Biochemist: The target is a HIRAN domain protein from unclassified Bacteroidales: MEIRRHFATFYVAGFTYYEGMDCFSELQIGTSLSFQPEQDNPYDPCAVAIYYKERKIGFVPKDYNSFISQLLLLGYSQLFEVKVNQIDGTEHPEQQVRVSVKLRTIEEFLLTQSIEKNNLKEMALNPTSNCK

The starting design is a 68-residue minibinder: SAEAEAKYRRFIASGGKTPPSEVLVNADGTINQDAFVYFFRKAKDPKLSKEDKERVEQTLMEFLSALQ

The two are predicted to dock like this:
Amino acid sequence: MEIRRHFATFYVAGFTYYEGMDCFSELQIGTSLSFQPEQDNPYDPCAVAIYYKERKIGFVPKDYNSFISQLLLLGYSQLFEVKVNQIDGTEHPEQQVRVSVKLRTIEEFLLTQSIEKNNLKEMALNPTSNCK
Amino acid sequence: SAEAEAKYRRFIASGGKTPPSEVLVNADGTINQDAFVYFFRKAKDPKLSKEDKERVEQTLMEFLSALQ
């Protein structure tokens, strides 16, 4: 069975209303972005903000945010690979930055968990090293 | 959702042997988002037996290994 790890492609919603224009020159195809759930958002409890480093650059569109939000709130942020796949500052404000979201492979997922948690280094990349 | 719960119950009744393609993937090849979230939520459920938790984790790992 083969399942494509591509989940979605979408434009960053509200890109020009946050800090996106302030960091626009730093963004390029392949730039990694991160998600931050906004549970306390009064307009949408499933809201997911998109960040470049510490700068908020917009939101995941409503059509895509429920699945992402629920997994983030369960602590599975490392499941998602988020990268810029289109940049065009001459386009409509809502179409200047497009993002590709993919599910990480098993190796990428485990490696990312190990690096961030450091609690799994005895178990993470060697199935025989941590017989428990 | 009730559908995701029903898929989970059938998966457990099978002894965890239902393949990920029957549980987590729709007929059109897209991810069944409700089931996917449900199974990942079950992997975090403190009330789940160790046996069932291992079955859920194994099927999720099999799914992730099948990604291209």

Where do they meet?

Structural biologist: Binder helix 2 lies against a largely hydrophobic helical surface, including target F67, L71, L74, Y76 and L79. Helix 3 and the tail reach target I106, F109 and the N-terminal segment around I3. Every structure and binding outcome here is computed, not measured.

Biochemist: In the first trial, is F to A at position 40 predicted to strengthen binding?

Structural biologist: Yes, it appears to, and this becomes the parent sequence, the base for further mutations. In helix 2, phenylalanine touches target L71, Y76 and L79. Alanine keeps only Y76, including a backbone hydrogen bond. The ring may be too bulky here.

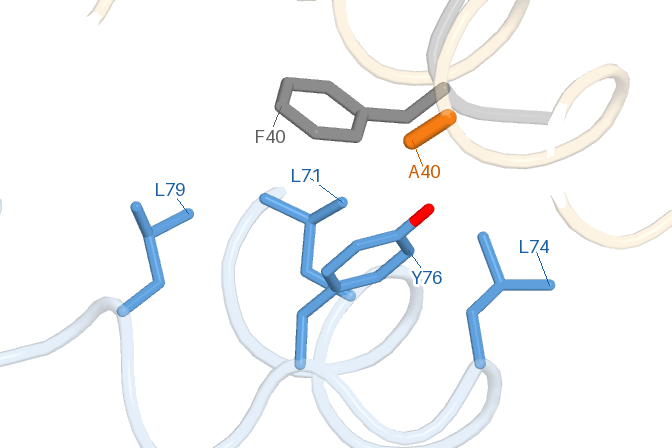
F to A at position 40, with the old side chain gray, the new one orange, and target L71, L74, Y76 and L79 blue. Dashes in these pictures mark polar contacts in a single prediction; a bond that most other predictions lack is treated as absent in the text.

Biochemist: Would A to I at position 43 be a gain or a loss?

Structural biologist: Neither, by prediction, so the parent sequence stands. Both side chains only graze target Y76 from helix 2.

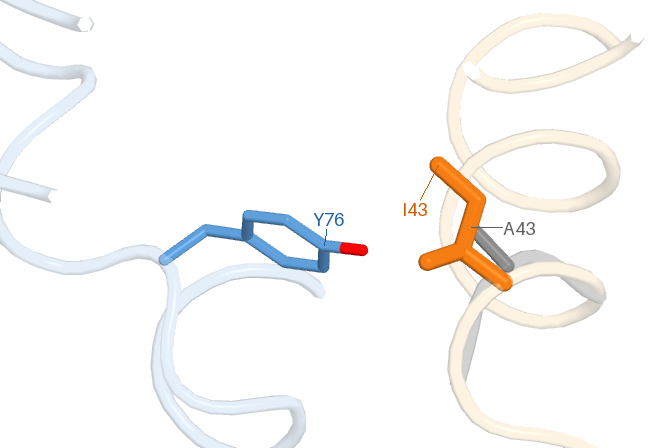
A to I at position 43, beside target Y76.

Biochemist: Estimate the effect on binding of S to Y at position 65 with L to M at position 67.

Structural biologist: The pair likely impairs it. Tyrosine rests on target I106, which serine only brushes, and methionine keeps the tail's contacts with target I3, R5 and L103. Between them, binder A66 loses target I3. Neither mutation can be blamed alone.

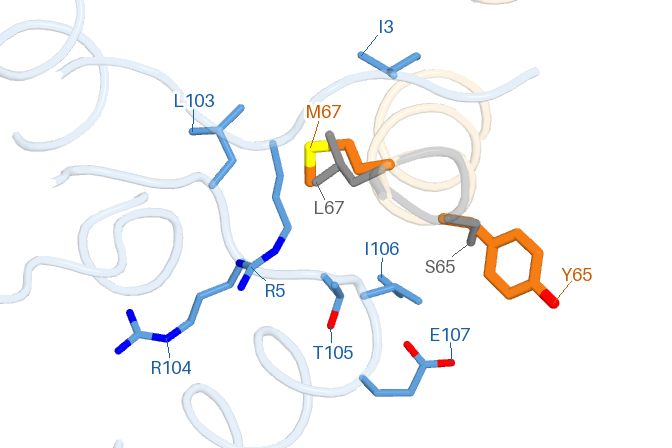
S to Y at position 65 and L to M at position 67, near target I3, R5, L103 and I106.

Biochemist: Is Q to E at position 33 better or worse than the parent sequence?

Structural biologist: Neither; predicted binding is about equal. The similarly shaped glutamate still lies against target F7 and F67, so its charge seems tolerated.

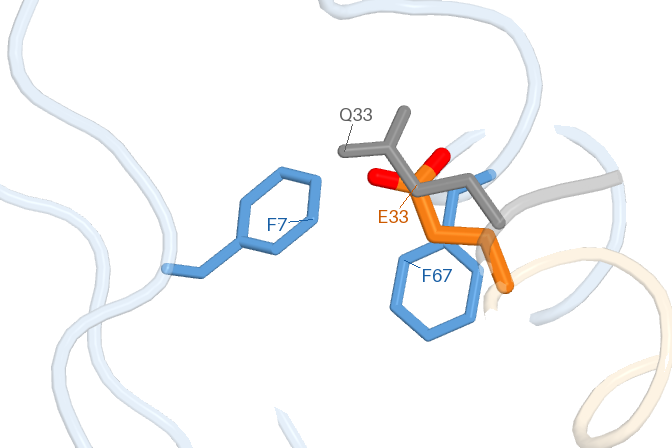
Q to E at position 33, beside target F7 and F67.

Biochemist: Is the variant with S to R at position 21 predicted to bind more strongly?

Structural biologist: No, it appears comparable. This loop position's contact with target M1 fades, suggesting that it matters little.

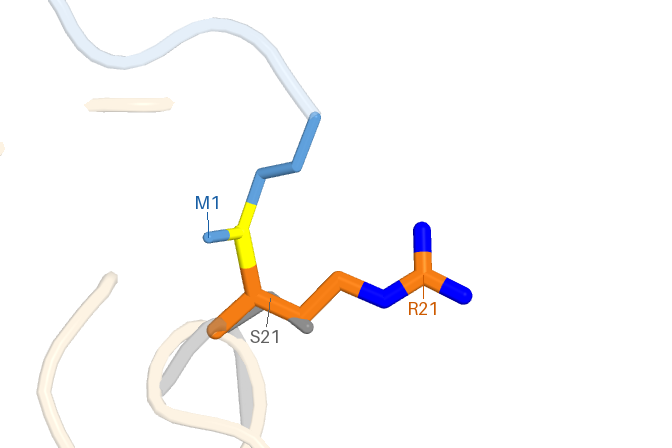
S to R at position 21, beside target M1.

Biochemist: Would L to V at position 60 be a gain or a loss?

Structural biologist: A large predicted loss. Leucine only skims target Y76, valine has no lasting contact, and binder A40 loses its hydrogen bond to that tyrosine. Leucine may support the binder's own helical packing, which the shorter, beta-branched valine could disturb.

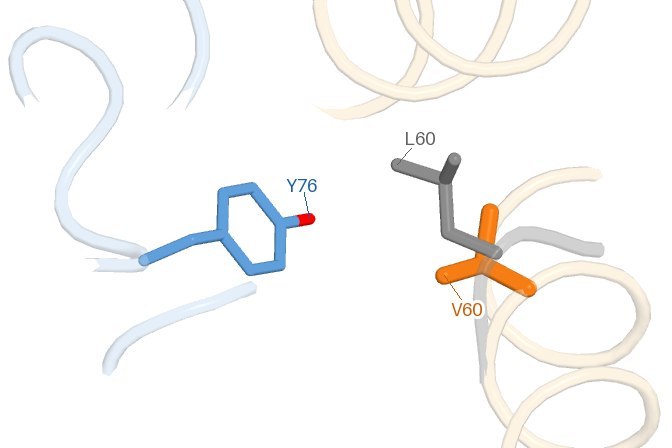
L to V at position 60, near target Y76.

Biochemist: Does A to L at position 40 with K to R at position 44 improve, impair or maintain binding?

Structural biologist: It likely impairs it severely. Leucine adds target L71 but loses the hydrogen bond to Y76, while arginine leaves Y76 to bond with target L74's backbone. Binder F36 and V37 both lose target L71, perhaps because helix 2 is crowded.

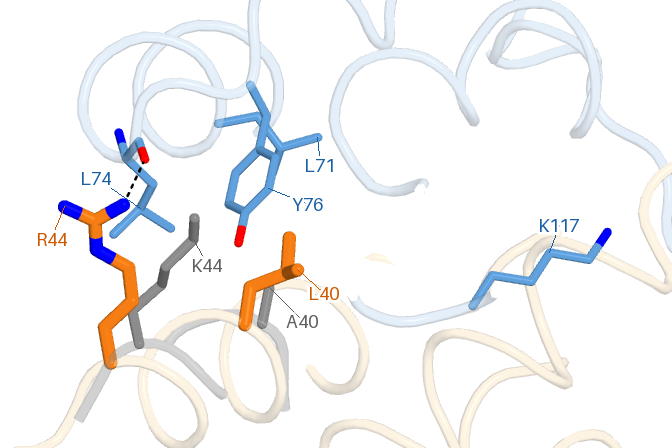
A to L at position 40 and K to R at position 44, near target L71, L74 and Y76.

Biochemist: Does L to N at position 60 leave binding better or worse?

Structural biologist: Worse, in the prediction. Asparagine still skims target Y76, but binder F36 loses target L79 and binder A40 loses its hydrogen bond. A polar group may replace leucine's hydrophobic support poorly.

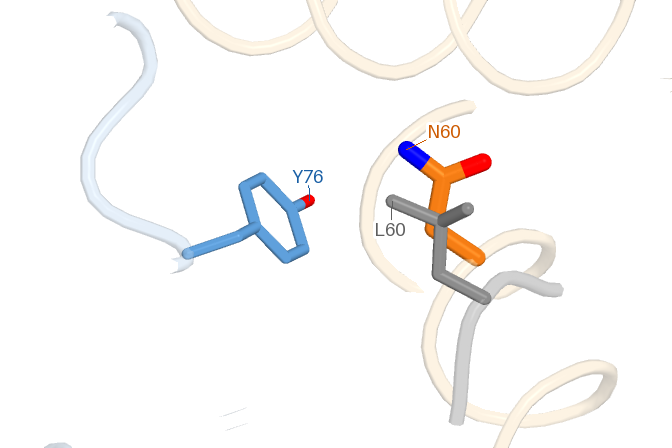
L to N at position 60, near target Y76.

Biochemist: Is Q to F at position 33 with L to V at position 60 predicted to bind more strongly?

Structural biologist: No, it appears far weaker. Phenylalanine adds target L103 to F7 and F67, but the pose shifts and binder F36 loses target F67. Valine, just grazing target Y76, is very damaging alone and could account for this.

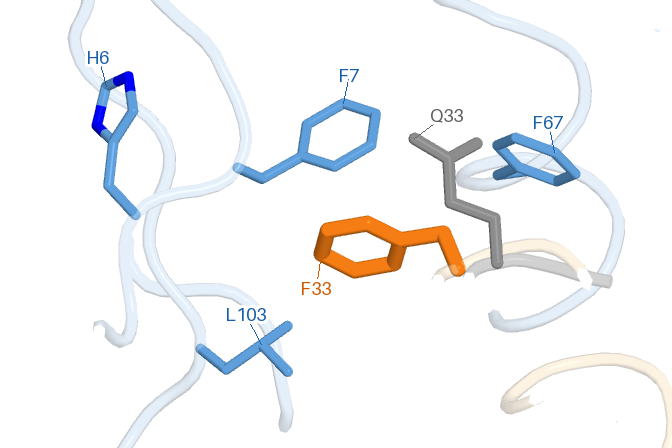
Q to F at position 33, near target F7, F67 and L103.

Biochemist: Would L to Y at position 64 be a gain or a loss?

Structural biologist: A predicted loss. From helix 3, tyrosine keeps target I106 and F109 and reaches L79, which binder F36 then loses. The larger ring may compete for that surface.

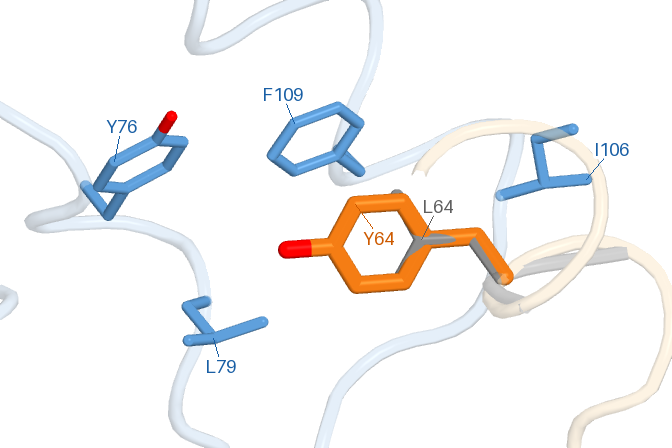
L to Y at position 64, near target L79, I106 and F109, with the old binder laid onto the new pose.

Biochemist: Estimate how R to I at position 41 with A to K at position 43 affects binding.

Structural biologist: It likely impairs it. Isoleucine keeps target L74 but cannot make arginine's hydrogen bond to target Q70. The new lysine bonds to target Y76, while binder K44 leaves that ring and A40 loses its bond to it. The missing Q70 bond is a plausible cause, though not isolated.

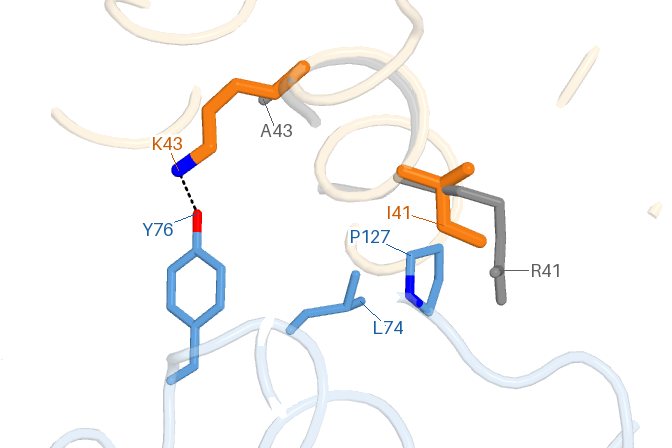
R to I at position 41 and A to K at position 43, near target L74 and Y76, with the old binder overlaid on the new pose.

Biochemist: Is A to S at position 40 with A to G at position 66 better or worse?

Structural biologist: Far worse, as modelled. Serine touches target Y76 without the backbone hydrogen bond. Glycine keeps its backbone bond to target I3 but has no methyl group to rest there. Binder F36 also loses target L79. Added polarity and a looser helix could both contribute.

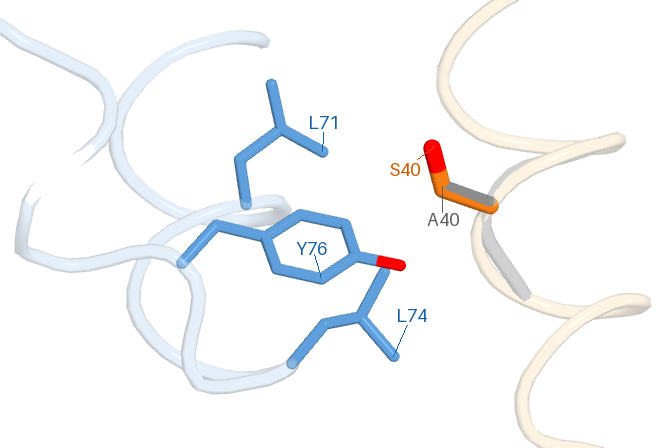
A to S at position 40, near target L71, L74 and Y76, with the old binder overlaid on the new pose.

Biochemist: Is Q to F at position 33 with A to F at position 40 predicted to strengthen binding?

Structural biologist: No, it appears much weaker. Position 33 keeps target F7 and F67, and position 40 regains target L71 and L79, while binder F36 trades target F67 for L103. This fits the first trial's preference for alanine, though position 33 may share the blame.

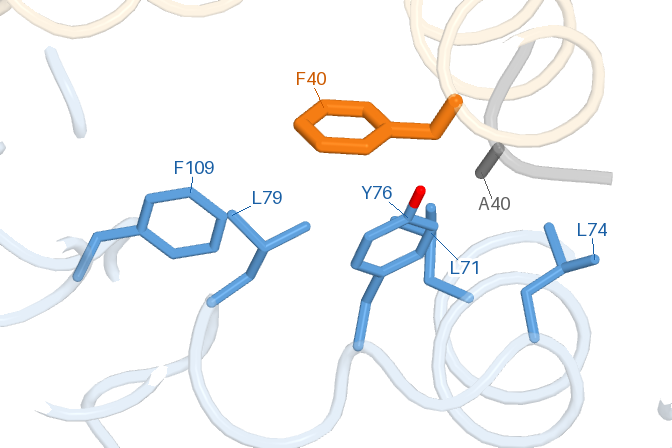
A to F at position 40, near target L71, Y76 and L79.

Biochemist: Would Q to N at position 33 with L to Y at position 64 be a gain or a loss?

Structural biologist: A computed loss. The shorter asparagine keeps target F67 but misses F7, and tyrosine trades target I106 and F109 for L79. Tyrosine is unfavorable alone, so asparagine's share is unclear.

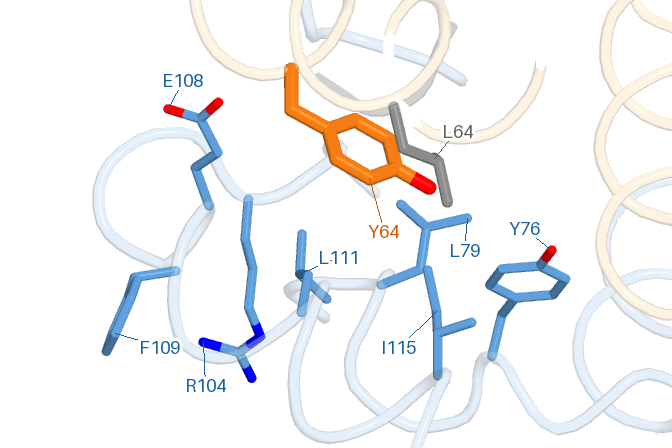
L to Y at position 64, near target Y76, L79 and F109.

Biochemist: Does E to L at position 57 improve, impair or maintain binding?

Structural biologist: It likely maintains it, and is not carried forward. Glutamate in helix 3 has no stable target contact, whereas leucine meets target Y76, I106, F109 and L110. The pose differs, however, which may offset the added packing.

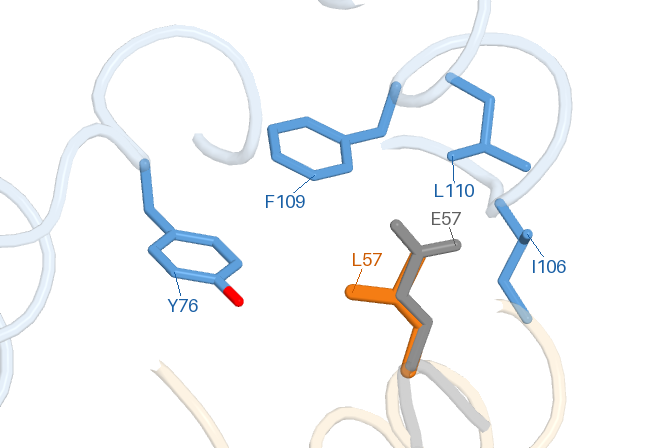
E to L at position 57, near target Y76, I106, F109 and L110, with the old binder overlaid on the new pose.

Biochemist: Does E to I at position 57 leave binding better or worse?

Structural biologist: Far worse, by prediction. Like glutamate, isoleucine finds no lasting target contact. Binder L64 gains target L79, but binder I31 and A66 lose their packing against target F67 and I3. Beta branching may strain the helix; the contacts hardly explain so large a drop.

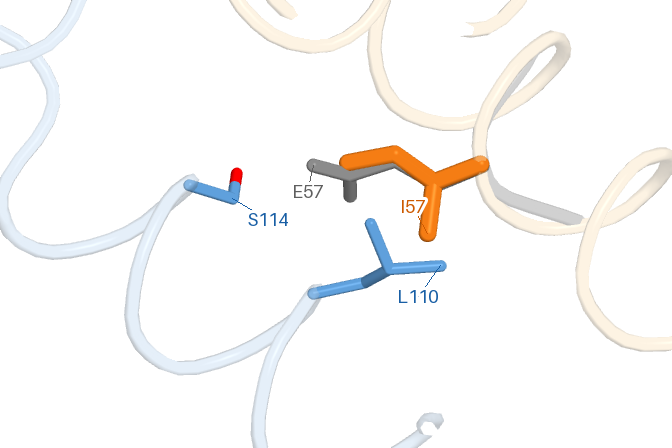
E to I at position 57, near target L110 and S114, with the old binder overlaid on the new pose.

Biochemist: Is A to G at position 40 with L to W at position 60 predicted to bind more strongly?

Structural biologist: No, it appears far weaker. Glycine keeps the backbone bond to target Y76 but loses the packing, while tryptophan reaches target L71 and Y76. Glycine's flexibility, tryptophan's bulk or both could be responsible.

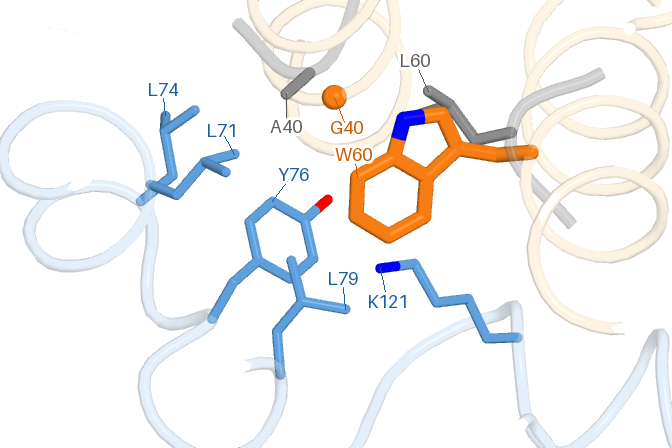
A to G at position 40 and L to W at position 60, near target L71, L74, Y76 and L79.

Biochemist: Would F to I at position 36 with F to W at position 63 be a gain or a loss?

Structural biologist: A predicted loss. Isoleucine keeps target F67 but loses L71 and L79, and tryptophan keeps target L103 but loses I3. Binder V37 also leaves target L71. Each phenylalanine seems to bridge hydrophobic residues that its replacement does not.

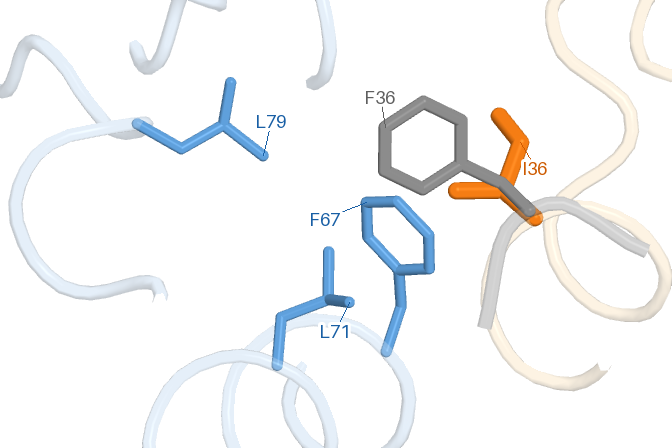
F to I at position 36, near target F67, L71 and L79.

Biochemist: Estimate the effect on binding of A to Q at position 43 with M to K at position 61.

Structural biologist: The pair likely improves it and is carried forward. Glutamine hydrogen-bonds to target Y76, which alanine only grazes, while binder A40 gives up its bond. Lysine keeps target I106 but drops methionine's contacts with F109 and L110. Binder G29 gains a backbone bond to target R4, and binder I31 reaches target F7. The glutamine's bond may help, but neither mutation is tested alone.

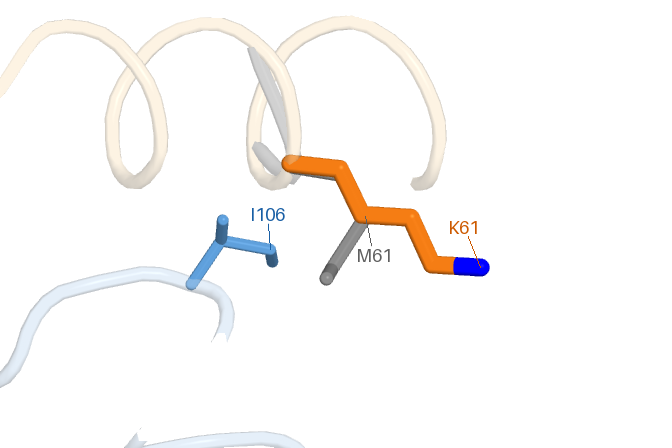
M to K at position 61, beside target I106, with the old binder overlaid on the new pose.

Biochemist: Which design is best overall?

Structural biologist: The one with A40, Q43 and K61, predicted to bind far better than the start, with a confidently modelled interface: SAEAEAKYRRFIASGGKTPPSEVLVNADGTINQDAFVYFARKQKDPKLSKEDKERVEQTLKEFLSALQ

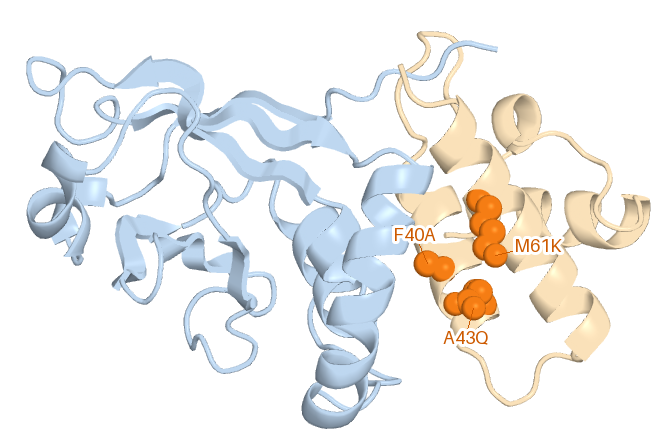
The final complex, with the target pale blue, the binder pale orange, and side chains that differ from the start as orange spheres.

Biochemist: What does this target want from a binder?

Structural biologist: The predictions favor hydrophobic side chains of fitting size. Binder F36 and V37 cover the patch around target F67 and L71, binder F63 and L67 meet target I3 and L103, and binder L64 lies on target I106 and F109. Position 40 does best with a small alanine against target Y76, and position 60 with leucine, despite its slight contact.

Around that core, the favored design uses long polar side chains: binder R41 bonds to target Q70, and binder Q43, introduced together with K61, bonds to target Y76. Backbone hydrogen bonds hold target I3 and R4. Binder positions 21 and 33 tolerate arginine and glutamate, respectively.

The predictions disfavor bulk at binder position 40, valine or asparagine at 60, tyrosine at 64 and isoleucine at 57. Extra hydrophobic contact alone is a poor guide, especially when neighboring residues lose theirs.